Changing a nanobody against a HicB family antitoxin

The target is a bacterial HicB family antitoxin from a type II toxin-antitoxin system.

Target sequence: MNTKYEIVVYWSEGDGCFLAEVPELPKLITDGATRVEALRNAETMIEAYLQTANEAGWSVPEPCGRLAFA

Starting nanobody, numbered sequentially along the chain: DVQLVESGGGLVQAGGSLRLSCAASGFTFRRSNMYWGRQAPGKGREWVSGISGYDGSTAYASSVKGRFTISRDNAKNTLYLQMNNLKPEDTALYYCVKALGRYLSDERFLFEAGYWGQGTQVTVSS

Folding the sequences together gives this model.
Amino acid sequence: MNTKYEIVVYWSEGDGCFLAEVPELPKLITDGATRVEALRNAETMIEAYLQTANEAGWSVPEPCGRLAFA
Amino acid sequence: DVQLVESGGGLVQAGGSLRLSCAASGFTFRRSNMYWGRQAPGKGREWVSGISGYDGSTAYASSVKGRFTISRDNAKNTLYLQMNNLKPEDTALYYCVKALGRYLSDERFLFEAGYWGQGTQVTVSS
Repeated sequence: MNTKYEIVVYWSEGDGCFLAEVPELPKLITDGATRVEALRNAETMIEAYLQTANEAGWSVPEPCGRLAFA
Repeated sequence: DVQLVESGGGLVQAGGSLRLSCAASGFTFRRSNMYWGRQAPGKGREWVSGISGYDGSTAYASSVKGRFTISRDNAKNTLYLQMNNLKPEDTALYYCVKALGRYLSDERFLFEAGYWGQGTQVTVSS
């Protein structure tokens, strides 16, 4: 499965932790005490999302590379 | 390293009550979303309930809503599930789950991707 989605890691003042967002996939935001922890959790969630989508027969978006942000 | 140790399971008559506990260590418990999951014999894993580490909000599967109450004690790093009015269909191995996702949800990929304990058996006789 193609897992080459963009992951955006940043500090959240409101949550007091790092967040890792996968903008191309729905509801895929994870957190961590460190950037690396948040990123690892996001990678695990991408794989879990794609496995579930494959088993359920959902279509998933193709990774688009770097996304533009406002 | 994440450790989750469930306890409080047992044999109970239908209509009875049990309180499950989960001792958590190896992560920042107070900031983690937590779930209870269960697996009945011959069935897949089922999400039961969740509690947010960020705002304390709770969610329940429709099959247990009104009967089960999830709670947490951040000072003791402990997750609880109060189970009232138990039914034979509640018979299952109950698991404590540390979520990976930021949002509380019953989506399978959100709860199954988390860290799961070894479980505590709940058996409800008719």

All structures, and all verdicts on whether a change helps, harms or preserves binding, are computed rather than measured.

The first candidate, G101N+F109P in CDR3, ranks level with the starting design, which remains the baseline. Where glycine only grazed the target, N101 hydrogen bonds to the backbone of target K27 and I29 and packs on M45. Proline, however, gives up the contacts of F109 with target M45, A48 and Y49, and the pose shifts. Gains and losses may cancel.

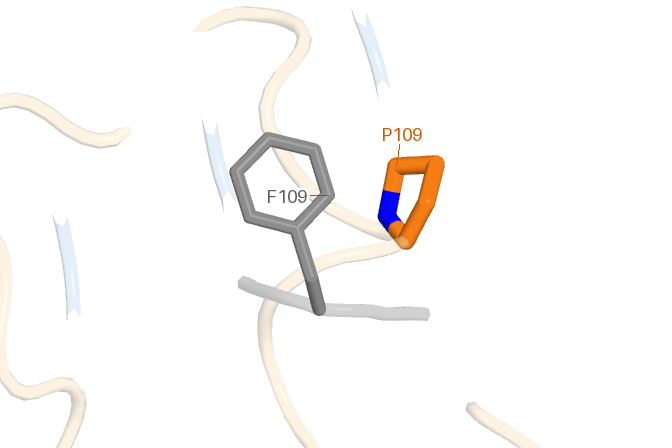
F109P with the old binder laid onto the new pose and no target residue near enough to draw; close-ups show old side chains in gray, new ones in orange and target residues in blue. Dashes in these pictures mark polar contacts in a single prediction; the description keeps to bonds found in a majority of the models.

R31S+L100F ranks lower and is dropped. In the baseline, R31 in CDR1 hydrogen bonds to the backbone of target D15, and L100 in CDR3 lies against target N41, T44 and M45. Serine may be too short and phenylalanine too bulky, but the candidate has no reliable pose to show it.

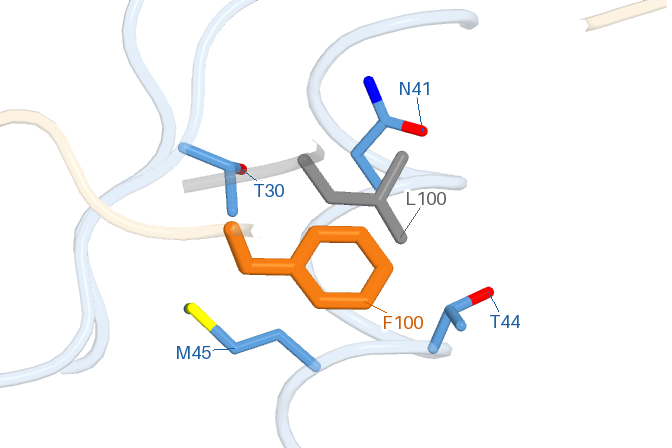
L100F beside target T30, N41, T44 and M45.

Y54H+L100F is disfavored by the calculation. Baseline Y54, in CDR2, packs on target D15 and hydrogen bonds to D31, which the shorter histidine might not reach. The pose is again uncertain. Suspicion falls on the shared L100F, though it is never tested alone.

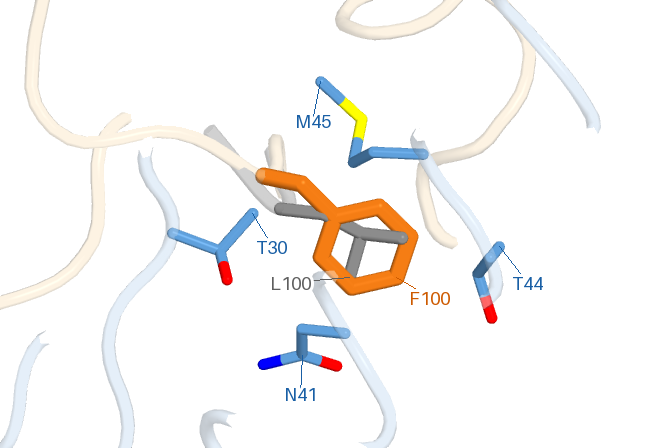
L100F overlaid on the baseline pose, with target T30, N41, T44 and M45.

S105G+A113T leaves predicted binding about the same and is not kept. G105 loses serine's faint touch on target K27, while T113 packs on target T44, which alanine only brushed. The pose shifts, trading the contacts of binder Y54 for new CDR1 bonds to target G14 and D15.

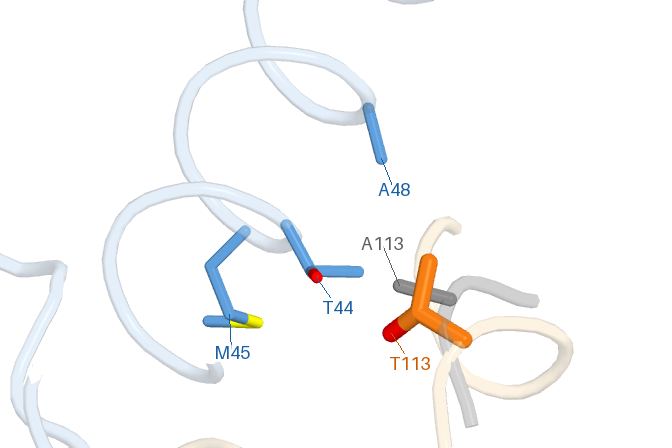
A113T near target T44, M45 and A48.

T28P+G101N+L104F ranks higher and becomes the baseline. N101 again hydrogen bonds to the backbone of target K27 and I29, using a side-chain amide that glycine lacks. P28 grazes target D15, and position 104 makes no steady contact before or after. Binder Y54 disengages, but R31 and K98 gain salt bridges to target D15 and D31, respectively. The new polar bonds plausibly help, although no single change can take the credit.

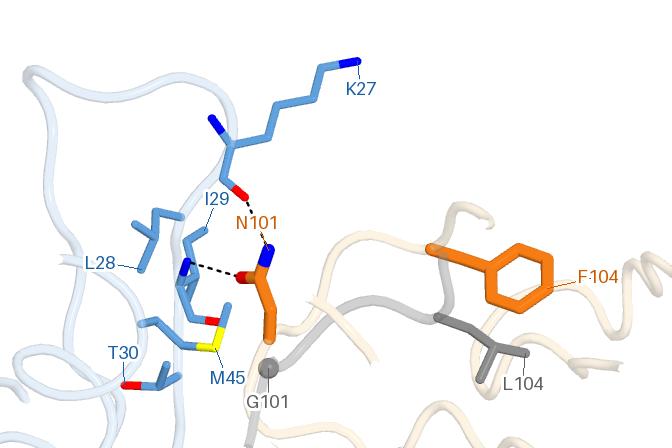
G101N and L104F with target K27, L28, I29, T30 and M45.

With L100E+Y103F, predicted binding is much weaker, and no dependable pose emerges. Glutamate puts a charge where leucine covered target N41, T44 and M45, and burying it would probably be costly. Phenylalanine removes the hydroxyl from Y103, which packs on target K27 in the baseline.

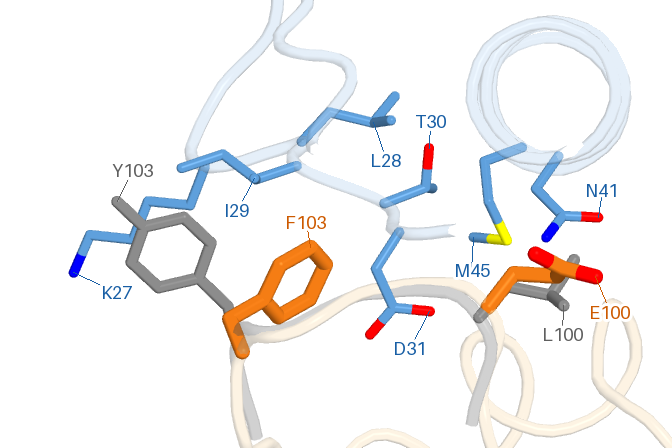
L100E and Y103F overlaid on the baseline pose, with target K27, I29, D31, N41 and M45.

F109P+A113L outperforms the baseline in silico and replaces it. Proline surrenders the packing of F109 on target M45, A48, Y49 and T52. In exchange, the longer L113 rests on target T44, and binder L110 gains contact with A48. The loop may sit better along this target helix, and the aromatic ring at 109 appears dispensable.

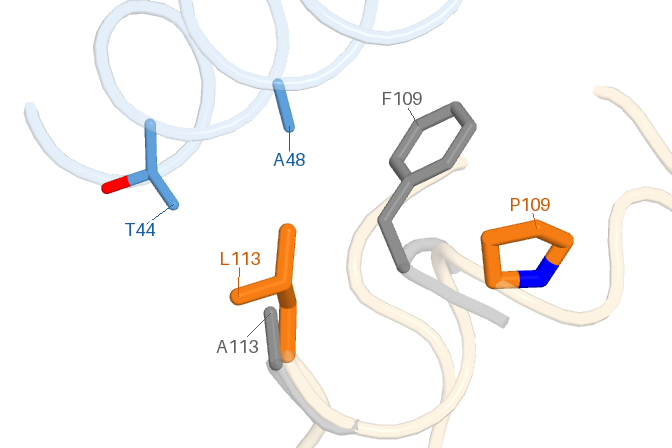
F109P and A113L near target T44 and A48, with the old binder laid onto the new pose.

P28R+R102F is strongly disfavored, and its pose is unresolved. Baseline P28 now packs on target C17. R102 forms salt bridges with target D15 and D31 and pairs backbone to backbone with I29. Phenylalanine cannot complement those acidic side chains, a likely cost, though arginine at 28 may contribute.

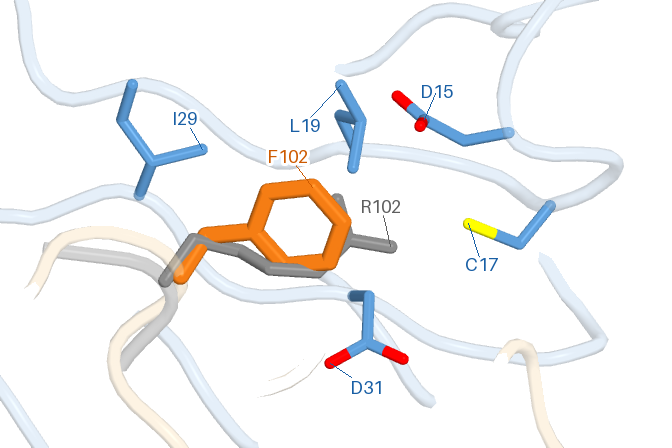
R102F among target D15, C17, L19, I29 and D31.

Y103S+L113M+Y115D ranks far lower and yields no trustworthy pose. In the baseline, these CDR3 residues pack on target K27 (Y103), pack on T44 (L113), and hydrogen bond to E37 and N41 (Y115). Methionine is a mild substitution, but serine removes a broad packing surface, and aspartate could be repelled by target E37.

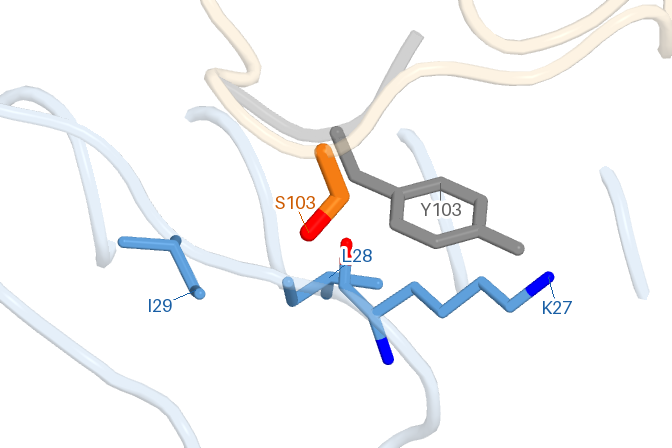
Y103S beside target K27, L28 and I29.

L100F+R102K+Y103L underperforms by a wide margin in silico. Yet F100 still covers target N41, T44 and M45, K102 keeps the salt bridges to D15 and D31, and L103 packs on K27 and I29. The losses lie elsewhere: binder P28 leaves target C17, R31 loses its salt bridge to D15, and N101 leaves L28. Similar side chains may therefore unsettle their neighbors, though the contacts hardly explain so large a drop.

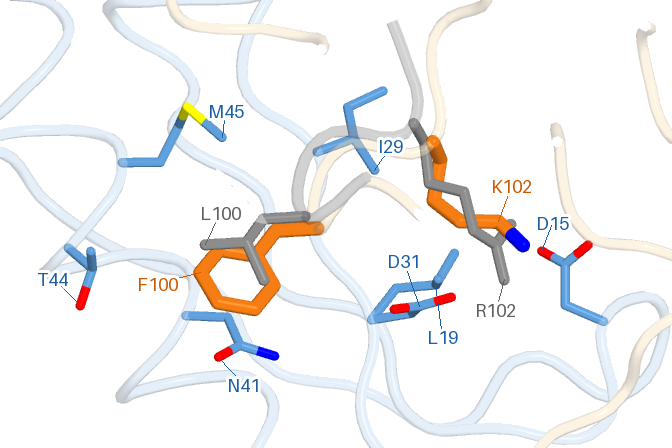
R102K and L100F with target D15, L19, I29, D31, N41, T44 and M45.

Y54S+F111G is computed to be favorable, and both changes carry forward. Neither position holds a steady target contact before or after. Binder R30 gains a hydrogen bond to the backbone of target G14, and L110 packs on M45, while L113 leaves T44. Any benefit seems indirect, perhaps because removing unused rings lets the loops settle.

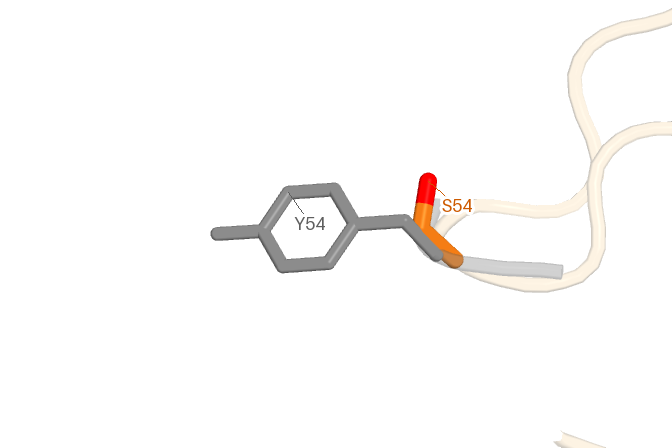
Y54S, with no target residue close enough to draw.

For R108P+L110P, predicted binding is stronger, making this the new baseline. Position 108 has no steady contact in either form, and P110 abandons leucine's packing on target M45 and Y49. Meanwhile, binder Y103 gains target I29 and E112 gains M45. Proline restricts the backbone, so the run from P108 to P110 may hold CDR3 in a useful shape.

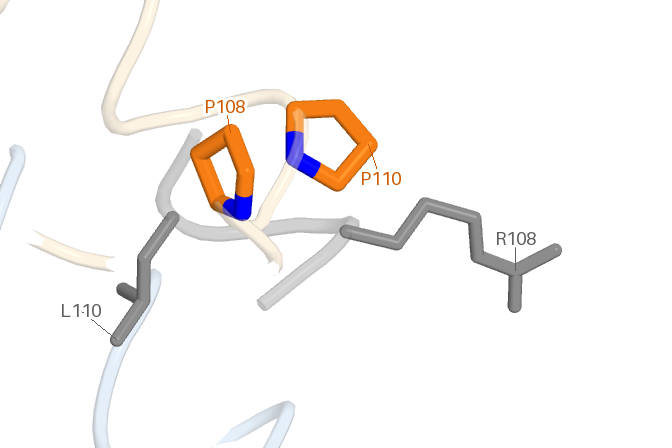
R108P and L110P, with the old binder laid onto the new pose and no target residue in range.

N101E+R102V is computed to be highly unfavorable, with no credible pose. Glutamate cannot donate hydrogen bonds as N101 does to the target backbone at K27 and I29. Valine lacks the reach and charge that connect R102 to target D15 and D31. Together they also make the loop more negative beside an acidic surface.

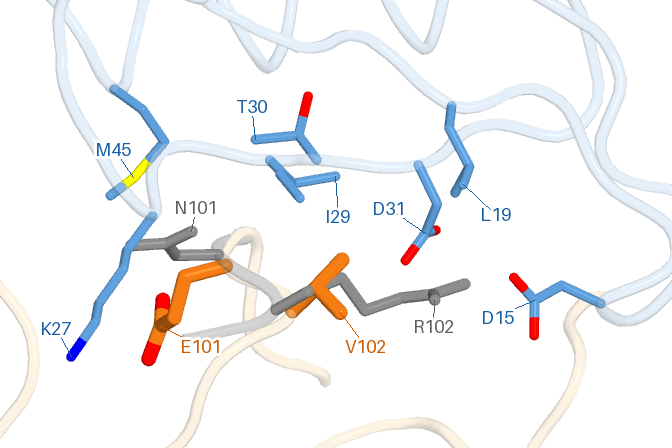
N101E and R102V facing target D15, K27, I29, D31 and M45.

R31T+Y115T ranks well below the baseline. R31 hydrogen bonds to the backbone of target G14 and forms a salt bridge with D15, whereas T31 only skims D15. T115 loses tyrosine's hydrogen bonds to target E37 and N41. Threonine seems too short at both sites, and extra packing by binder R102 does not compensate.

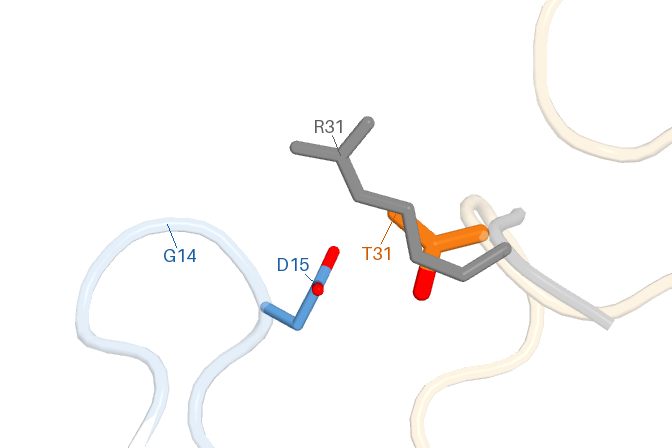
R31T beside target G14 and D15.

The calculation heavily disfavors L100P+P109K and cannot place it with confidence. Proline at 100 would shorten the side chain covering target N41, T44 and M45 and constrain the backbone next to N101 and R102. P109 barely reaches target T52, so lysine there may matter mainly by loosening the loop.

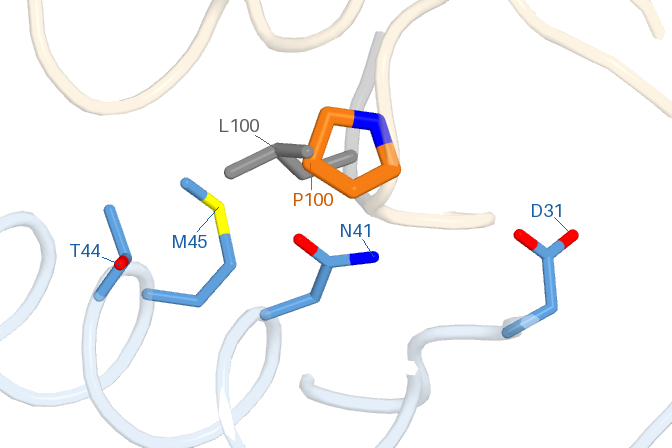
L100P near target D31, N41, T44 and M45.

R31W+N101L+E112K has far weaker predicted binding and no reliable pose. Tryptophan cannot reproduce the salt bridge from R31 to target D15, and leucine has no amide for the target backbone at K27 and I29. Lysine reverses the charge of E112, which packs on target M45. Their separate effects are unknown.

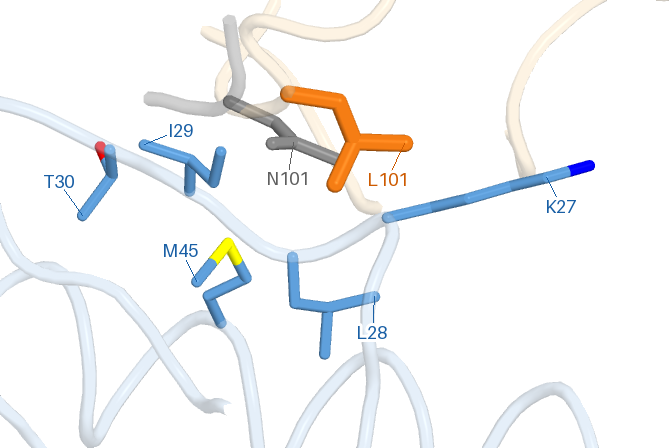
N101L with target K27, L28, I29, T30 and M45.

P28F+Y115D falls far down the ranking. Despite its size, F28 makes no steady contact where proline packed on target C17. D115 loses the hydrogen bonds to target E37 and N41, and binder Y103 slips off I29. As with threonine, a short side chain at 115 appears unable to reach the helix.

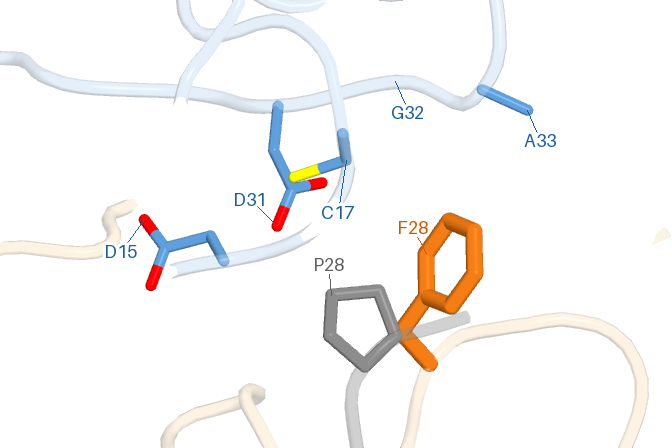
P28F near target D15, C17, D31, G32 and A33.

R30N+L100D ranks lower. N30 loses only arginine's light touch on target G14, but D100 merely grazes I29 and M45 where leucine packed against the target helix. The pose shifts: binder R31 switches from target D15 to D31, K98 loses D31, P28 leaves C17, and P110 meets Y49 and W58. A small charged residue seems poorly suited to this largely nonpolar contact.

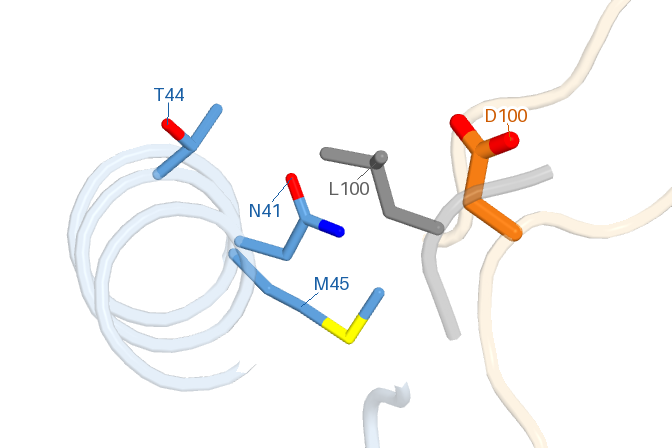
L100D beside target N41, T44 and M45.

R30Y+L100Y is sharply disfavored in silico. Y30 skims target G14 as arginine did, and Y100 packs on target N41, T44 and M45 as leucine did. These contacts do not explain the decline, although the rings at 100 have both appeared only in lower-ranking candidates.

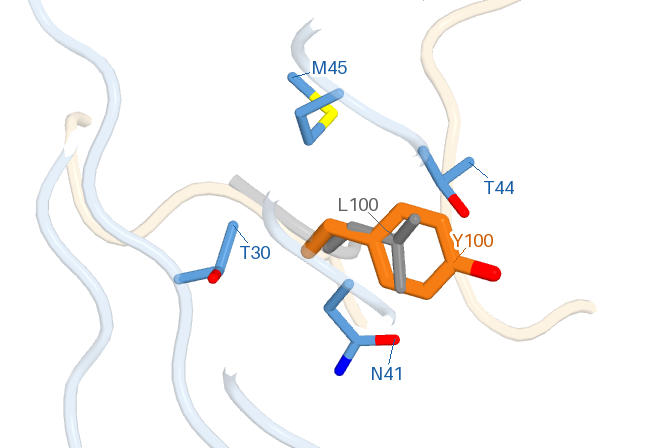
L100Y with target T30, N41, T44 and M45.

The best design is therefore the baseline established by R108P+L110P. It carries T28P+Y54S+G101N+L104F+R108P+F109P+L110P+F111G+A113L and ranks far above the start, with moderate confidence in its predicted interface.

Final sequence: DVQLVESGGGLVQAGGSLRLSCAASGFPFRRSNMYWGRQAPGKGREWVSGISGSDGSTAYASSVKGRFTISRDNAKNTLYLQMNNLKPEDTALYYCVKALNRYFSDEPPPGELGYWGQGTQVTVSS

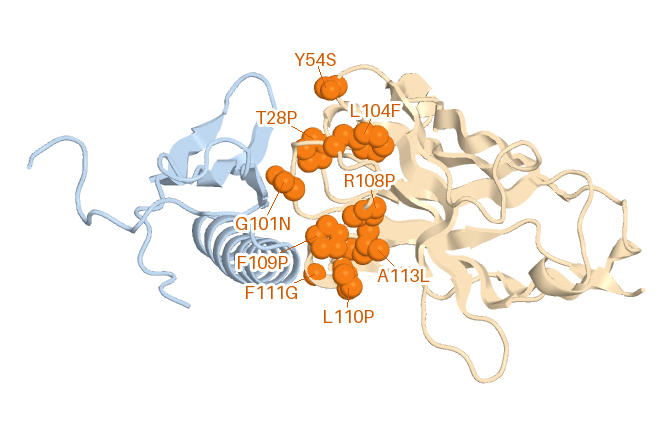
The final complex, with the target pale blue, the binder pale orange and side chains that differ from the start as orange spheres.

The predictions favor a binder that meets the target's acidic D15 and D31 with long, positive side chains: R31 for D15, K98 for D31 and R102 for both. Along the target backbone at K27 and I29, they favor hydrogen bonding from the amide of N101 and the backbone of R102, with the ring of Y103 packed alongside. The target helix is best served by a medium-sized aliphatic L100 on N41, T44 and M45, and by a Y115 long enough to hydrogen bond to E37 and N41. Compact P28 on target C17 and E112 on M45 complete the interface. Small residues at binder 54 and 111 and prolines at 108 to 110 are favored too, probably through loop shape.

The calculations argue against acidic, aromatic or proline residues at binder 100, short side chains at 115, bulky ones at 28, and replacing R31, N101, R102 or Y103, even with similar residues. Because every candidate combines changes, each preference for an individual position remains an inference.